The target is a bacterial PIN domain-containing protein: MKSVYLIDSVILIDHLNGIKEATDWLLKNSERSVISVISRAEILAGIDQIDLKSTRLFLNTFQCYSIDEKIADKAAELRKKFRWKLPDAFQAAFAELNKISLVTRNTKDFRPEKHAFVFIPYTL

The starting binder is an antibody Fv: VH: QVHLQQSGAELMKPGASVKISCKATGYTLTSGAIEWVKQRPGHGLEWLGEIKAGNGSTHYNEKFKGKATFTTDTSSNTAYMQLSSLTSEDSAVYYCSRVNVLRGIYYWGQGTSVTVSS VL: DIVMTQATPSIPVTPGESVSISCRSNKSLEGLPGLTSLYWFLQRPGQSPRLLIFRIDSRASGVPDRFSGSGSGTAFTLRISRVEAADVGIYFCLQDVQEPATFGAGTKLELK

A model of the two together, with the target as the first chain:
Amino acid sequence: MKSVYLIDSVILIDHLNGIKEATDWLLKNSERSVISVISRAEILAGIDQIDLKSTRLFLNTFQCYSIDEKIADKAAELRKKFRWKLPDAFQAAFAELNKISLVTRNTKDFRPEKHAFVFIPYTL
Amino acid sequence: QVHLQQSGAELMKPGASVKISCKATGYTLTSGAIEWVKQRPGHGLEWLGEIKAGNGSTHYNEKFKGKATFTTDTSSNTAYMQLSSLTSEDSAVYYCSRVNVLRGIYYWGQGTSVTVSS
Amino acid sequence: DIVMTQATPSIPVTPGESVSISCRSNKSLEGLPGLTSLYWFLQRPGQSPRLLIFRIDSRASGVPDRFSGSGSGTAFTLRISRVEAADVGIYFCLQDVQEPATFGAGTKLELK
């Protein structure tokens, strides 16, 4: 696997809402990007029934990382240390253990000056 | 570059089963969906369903549940569809397709003709 | 199920003319801007379908700009300007918004 980016839910949501910066970033970088089951669940849970098939097909564009015990233990450590909500702690755990960048706009929790795994792809 | 090479089809007898292969070349079969489509004169194109390569997740058109079964073999980079309990209604050309909706990619295999003789 | 209707089964054309092909759904395909999966395909005789338009109005790679898509809600149009002899074949719309995905019956473009 040659992936270098883990795409956070906010970037996927931006694209689904028609934000051009997100679409452009995804088009350029999608072949080197993955998502996690956390983002898959968050996106699918927030989508109306009429959009479910389209959303599933969109998410299927990406390889999707699953949770195992190593990821879970790391997420627990990160949640205790930084008091992140559990979904955010999982995203950070995926990035850290797979040695890839978390691509996000959530700068409140994920500051690139504090956390080397954070990559901010655009500002709005 | 993605290419989908489908197996050749044979004449089949009613009641038999047939398994159609769809081999992907160019990239690993781990992203996007493989969809299956039936084309028959007078009935147009009918979506049979999809399978996500890598985890085996499937979604079937209810009309074809029990008739079609999708599988993948990631080690051979190949998707499969099995049609069971064949009848003359199953005589058609069957396509696999590879979809990447973000990039506007929608490739089709060359089609596999299945003929069920009575 | 969403029914996709292409009311015109065949359109005769002369090369150089412009033509529009209509596709209507019995339910709104309105959704999030990034998700409206309304597609147009061309199937030439003896060939597999070829993608022309995705997301209502986006041209697939390698498709000439004389092909354009438009529409919203329940009504969608494929426009072909300056039709060429190579454009003959059957044009299908597809909705991939709700399960099951469904195709229009097709509109055949033929030379006069």

The site is mostly helical, taking in target residues around Leu16, the region from Leu26 to Glu31, Arg40, and a stretch from Ile50 to Gln63. Antibody residues are always marked heavy or light, and all others belong to the target. Numbering runs sequentially along each chain. Every structure and effect here is computed by comparing modelled complexes, and none is measured.

Flagging heavy E35N: probably far looser than the starting design. Heavy Glu35, in CDR-H1, forms a salt bridge with Lys53, which the shorter, neutral asparagine cannot reproduce. The variant has no reliable modelled pose, so the lost charge is only a plausible cause.

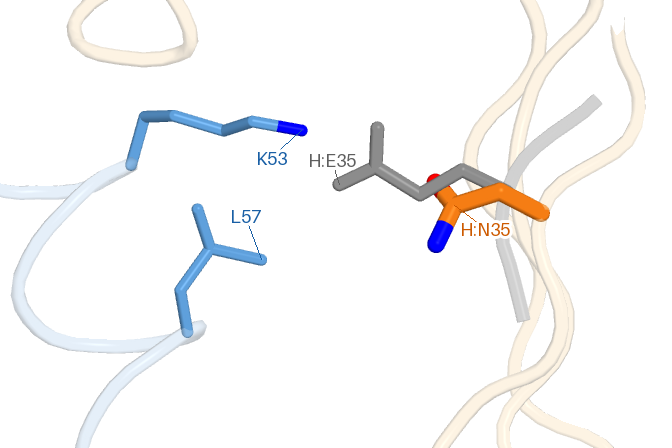
Heavy E35N beside target Lys53 and Leu57, with the old side chain in gray, the new one in orange and target residues in blue. The close-ups each come from a single predicted structure, whose polar contacts are dashed; a bond that most other predictions lack is treated as absent in the text.

The complex between the target and the light D96E, V97K variant is predicted to be much tighter than the starting one. Both positions lie in CDR-L3. Light Glu96 keeps the aspartate's salt bridge to Lys53 and its contact with Leu57, and also packs against Lys53. Light Val97 only grazes the target, whereas lysine lies along Ile50, pairs with Asp51 and makes a backbone hydrogen bond to Ser54. Longer side chains with complementary charges seem to suit this patch, though the credit cannot be divided. This design becomes the current lead.

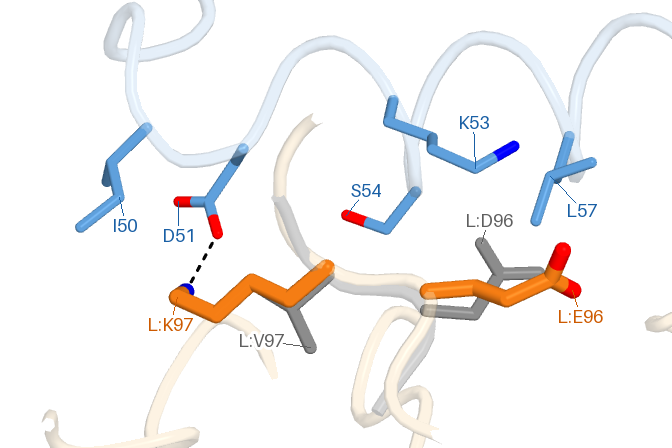
Light D96E and V97K with target Ile50, Asp51, Lys53, Ser54 and Leu57.

Consider heavy S31T, E50D and L102F, which together are expected to worsen binding. In CDR-H1, heavy Ser31 rests against Gln63, but threonine hardly reaches it. In CDR-H2, heavy Glu50 bridges both Lys53 and Arg56, while the shorter aspartate holds only Lys53. In CDR-H3, phenylalanine keeps heavy Leu102's contacts with Leu26, Leu27 and Thr61 and adds His15 and Phe58. The losses may outweigh that extra packing, but no single substitution can be blamed.

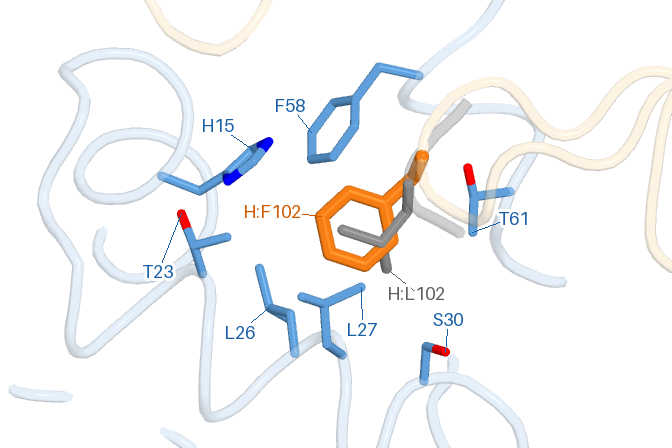
Heavy L102F among target His15, Leu26, Leu27, Phe58 and Thr61.

Flagging heavy E35W: probably much looser than the current lead. Tryptophan gives up the Lys53 salt bridge and merely brushes Leu57, and heavy Glu50 loses its pairing with Arg56. With both a small and a bulky neutral replacement faring badly, the position appears to want glutamate's charge and shape.

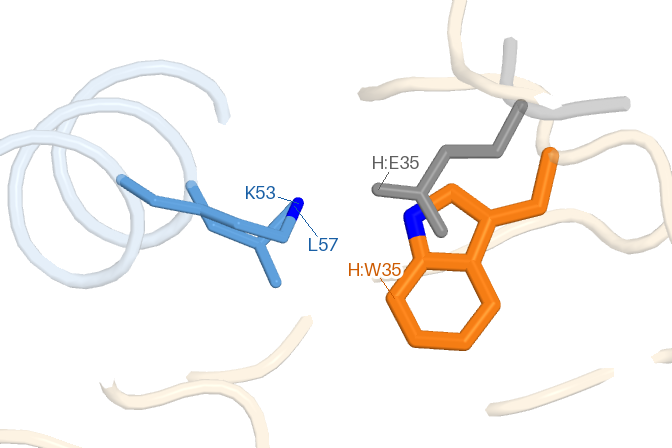
Heavy E35W near target Lys53 and Leu57.

The heavy S31I variant is predicted to bind the target more tightly than the current lead. Isoleucine packs against Gln63 just as serine does, and heavy Arg103 gains a contact with Leu27. A larger nonpolar side chain may cover Gln63 better, although the contacts say little about why. The substitution is carried forward.

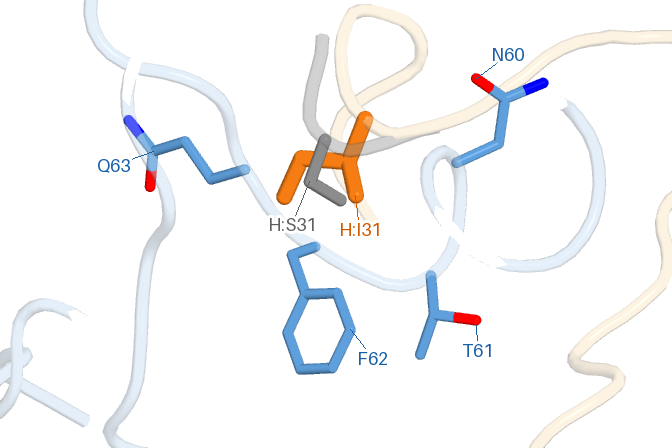
Heavy S31I beside target Asn60, Thr61, Phe62 and Gln63.

Consider heavy I105R with light S37D, a pair expected to leave binding about where it is. Neither original residue touches the target consistently. Heavy Arg105, in CDR-H3, now forms a salt bridge with Glu31, and light Asp37, in CDR-L1, hydrogen bonds to Ser54. Meanwhile light Glu96 loses its bridge to Lys53 and heavy Arg103 slips off Leu27, so gains and losses may cancel. The lead stays as it is.

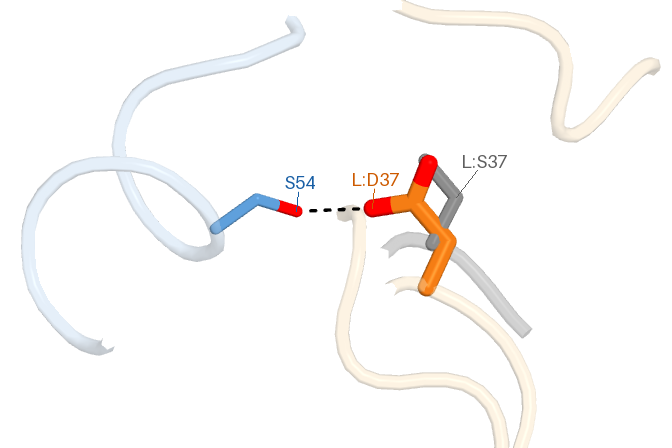
Light S37D next to target Ser54.

Flagging heavy L102P: probably far looser than the current lead. Proline still touches Leu26 and Thr61 and picks up Ser30 and Phe58, but it lets go of Leu27. Neighboring heavy Arg103 also loses hydrogen bonds to the Leu27 backbone and to Ser30. Proline's short ring and restricted backbone likely reshape CDR-H3 where it meets this hydrophobic patch.

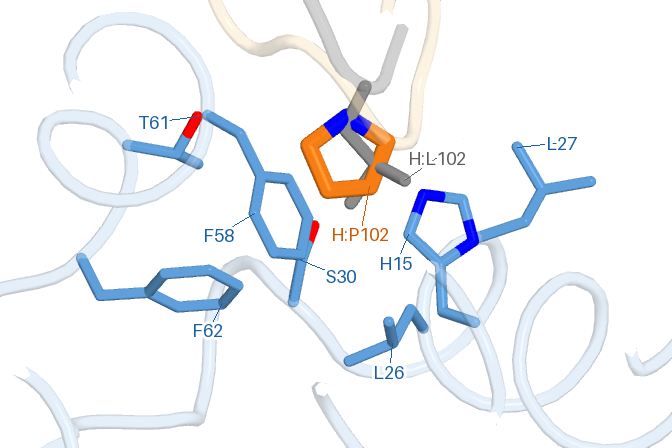
Heavy L102P with target Leu26, Leu27, Ser30, Phe58 and Thr61.

With light S37D alone, the modelled complex is about as tight as the current lead. Serine has no lasting contact here, and aspartate only skims Ser54, apparently too peripheral to matter. The substitution is not kept.

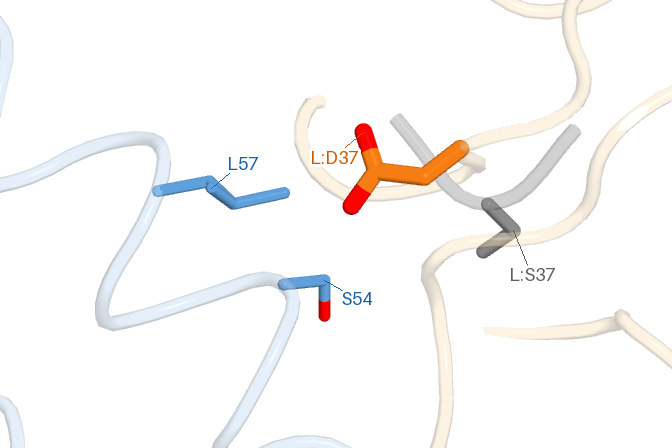
Light S37D near target Ser54 and Leu57.

Consider heavy R103L and I105R with light E99D, a combination predicted to improve binding. Leucine at heavy 103 gives up arginine's hydrogen bonds and Glu31 salt bridge, but packs against Leu27 and Glu31. Heavy Arg105 takes over the pairing with Glu31. In CDR-L3, light Glu99 touches Lys53 and bridges Arg56, whereas aspartate bridges both. Heavy I105R brought no gain in its earlier pairing, so it may help only once heavy 103 stops competing for Glu31, or the benefit may come from the other substitutions. All three enter the current lead.

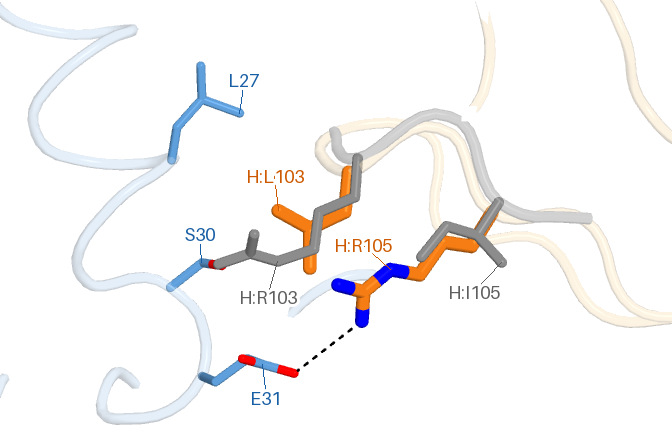
Heavy R103L and I105R with target Leu27, Ser30 and Glu31.

Flagging light S37D on this updated background: probably indistinguishable from the current lead. Serine and aspartate both just graze Ser54. Light Glu96 loses its Lys53 salt bridge and Ser54 hydrogen bond while heavy Gly32 gains a backbone bond to Asn60, with no evident net effect. Serine stays.

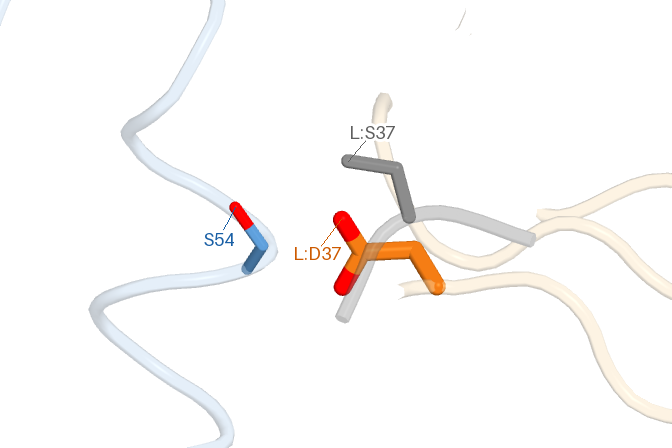
Light S37D and target Ser54.

The complex with the light G31Y variant is predicted to be far weaker than the current lead. Light Gly31, in CDR-L1, scarcely touches Asp51. Tyrosine packs against Ser54, but light Pro33 loses Asn17 and Gly18, and light Gly34 loses its backbone hydrogen bond to His15. Glycine's small size or flexibility probably lets the loop settle on the target, and one new contact does not make up for disturbing it.

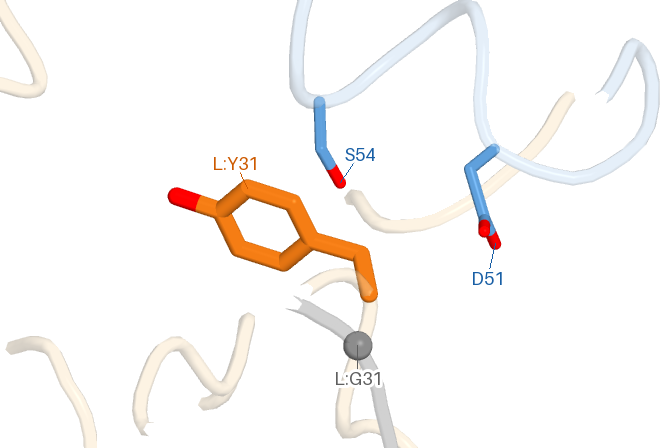
Light G31Y beside target Asp51 and Ser54.

Consider heavy K52Y with light E96L, which is expected to leave binding largely unchanged. Heavy Lys52, in CDR-H2, touches Asn60 but sits close to the like-charged Arg40, and tyrosine keeps the contact without that repulsion. Leucine at light 96 still packs on Lys53 and Leu57 but loses the salt bridge and the backbone bond to Ser54. The effects may offset each other, or both may be small. Neither substitution is adopted.

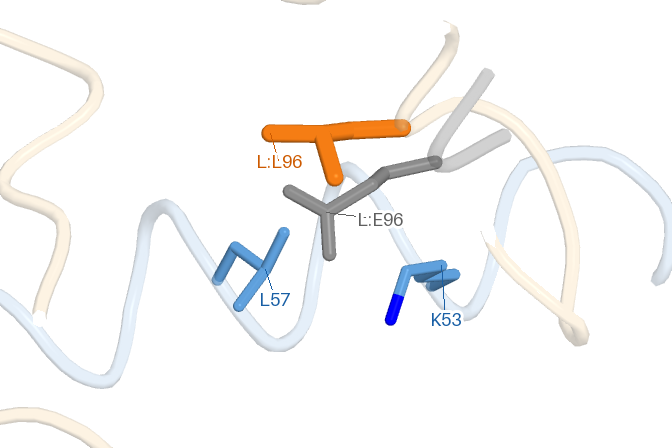
Light E96L with target Lys53 and Leu57.

Flagging heavy N100D with light S37D: probably looser than the current lead. Heavy 100, in CDR-H3, only brushes Thr61 as either residue. Light Asp37 hydrogen bonds to Ser54, while light Glu96 and Lys97 lose their backbone bonds to it. Since light S37D alone is neutral on this lead, suspicion falls on the new charge at heavy 100 or on the combination, though that residue's own contacts offer no explanation.

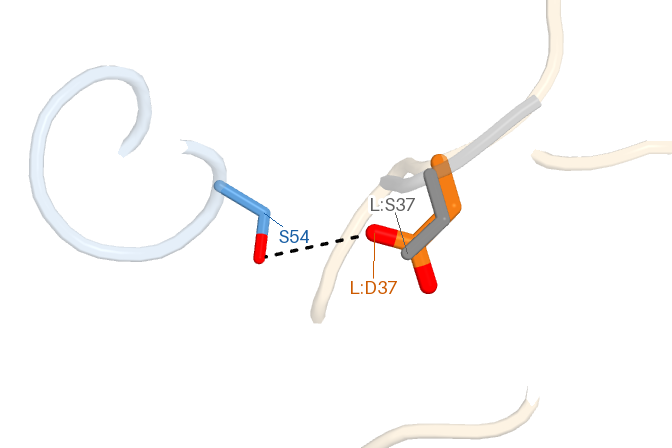
Light S37D alongside target Ser54.

The heavy A33T, K52Y variant is predicted to bind about as tightly as the current lead. In CDR-H1, heavy Ala33 hardly meets Asn60, whereas threonine hydrogen bonds to it and packs against Leu57. Heavy Tyr52 rests on Arg40 and Asn60. However, heavy Glu35 and framework heavy Trp47 both lose their hold on Lys53, which may cancel these gains. The lead is unchanged.

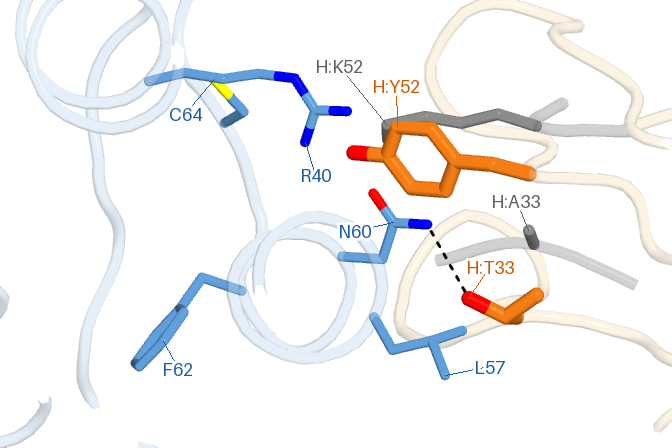
Heavy A33T and K52Y with target Arg40, Leu57 and Asn60.

The best design overall carries heavy S31I, R103L and I105R with light D96E, V97K and E99D. It has a confidently modelled interface and is predicted to bind far better than the start: VH: QVHLQQSGAELMKPGASVKISCKATGYTLTIGAIEWVKQRPGHGLEWLGEIKAGNGSTHYNEKFKGKATFTTDTSSNTAYMQLSSLTSEDSAVYYCSRVNVLLGRYYWGQGTSVTVSS VL: DIVMTQATPSIPVTPGESVSISCRSNKSLEGLPGLTSLYWFLQRPGQSPRLLIFRIDSRASGVPDRFSGSGSGTAFTLRISRVEAADVGIYFCLQEKQDPATFGAGTKLELK

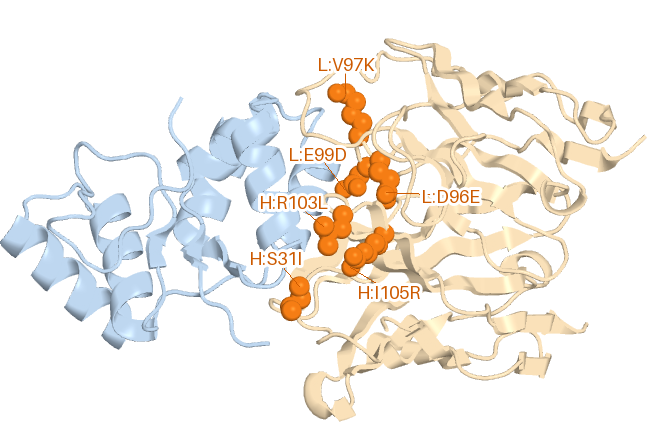
The whole final complex, with the target in pale blue, the binder in pale orange and side chains that differ from the start as orange spheres.

For this target, the predictions favor an acidic cluster around Lys53 and Arg56: glutamate at heavy 35, heavy 50 and light 96, and aspartate at light 99. Heavy 35 tolerates neither replacement tried, while the charge at light 96 looks more negotiable. The target's acids are met by lysine at light 97 for Asp51 and arginine at heavy 105 for Glu31, although both arrive with other substitutions.

The favored packing is aliphatic, with heavy Val101 on Leu57 and Phe58, heavy Leu102 and Leu103 over the Leu26 and Leu27 patch, and heavy Ile31 on Gln63. In CDR-L1, light Leu32 through Leu35 hold the region around Leu16, with glycine preferred just before them at light 31. The models argue against bulk at light 31, proline at heavy 102 and, less firmly, an acid at heavy 100. Aspartate at light 37 and tyrosine at heavy 52 show no predicted benefit in the designs tried, and new contacts generally seem to help only when the existing ones largely survive.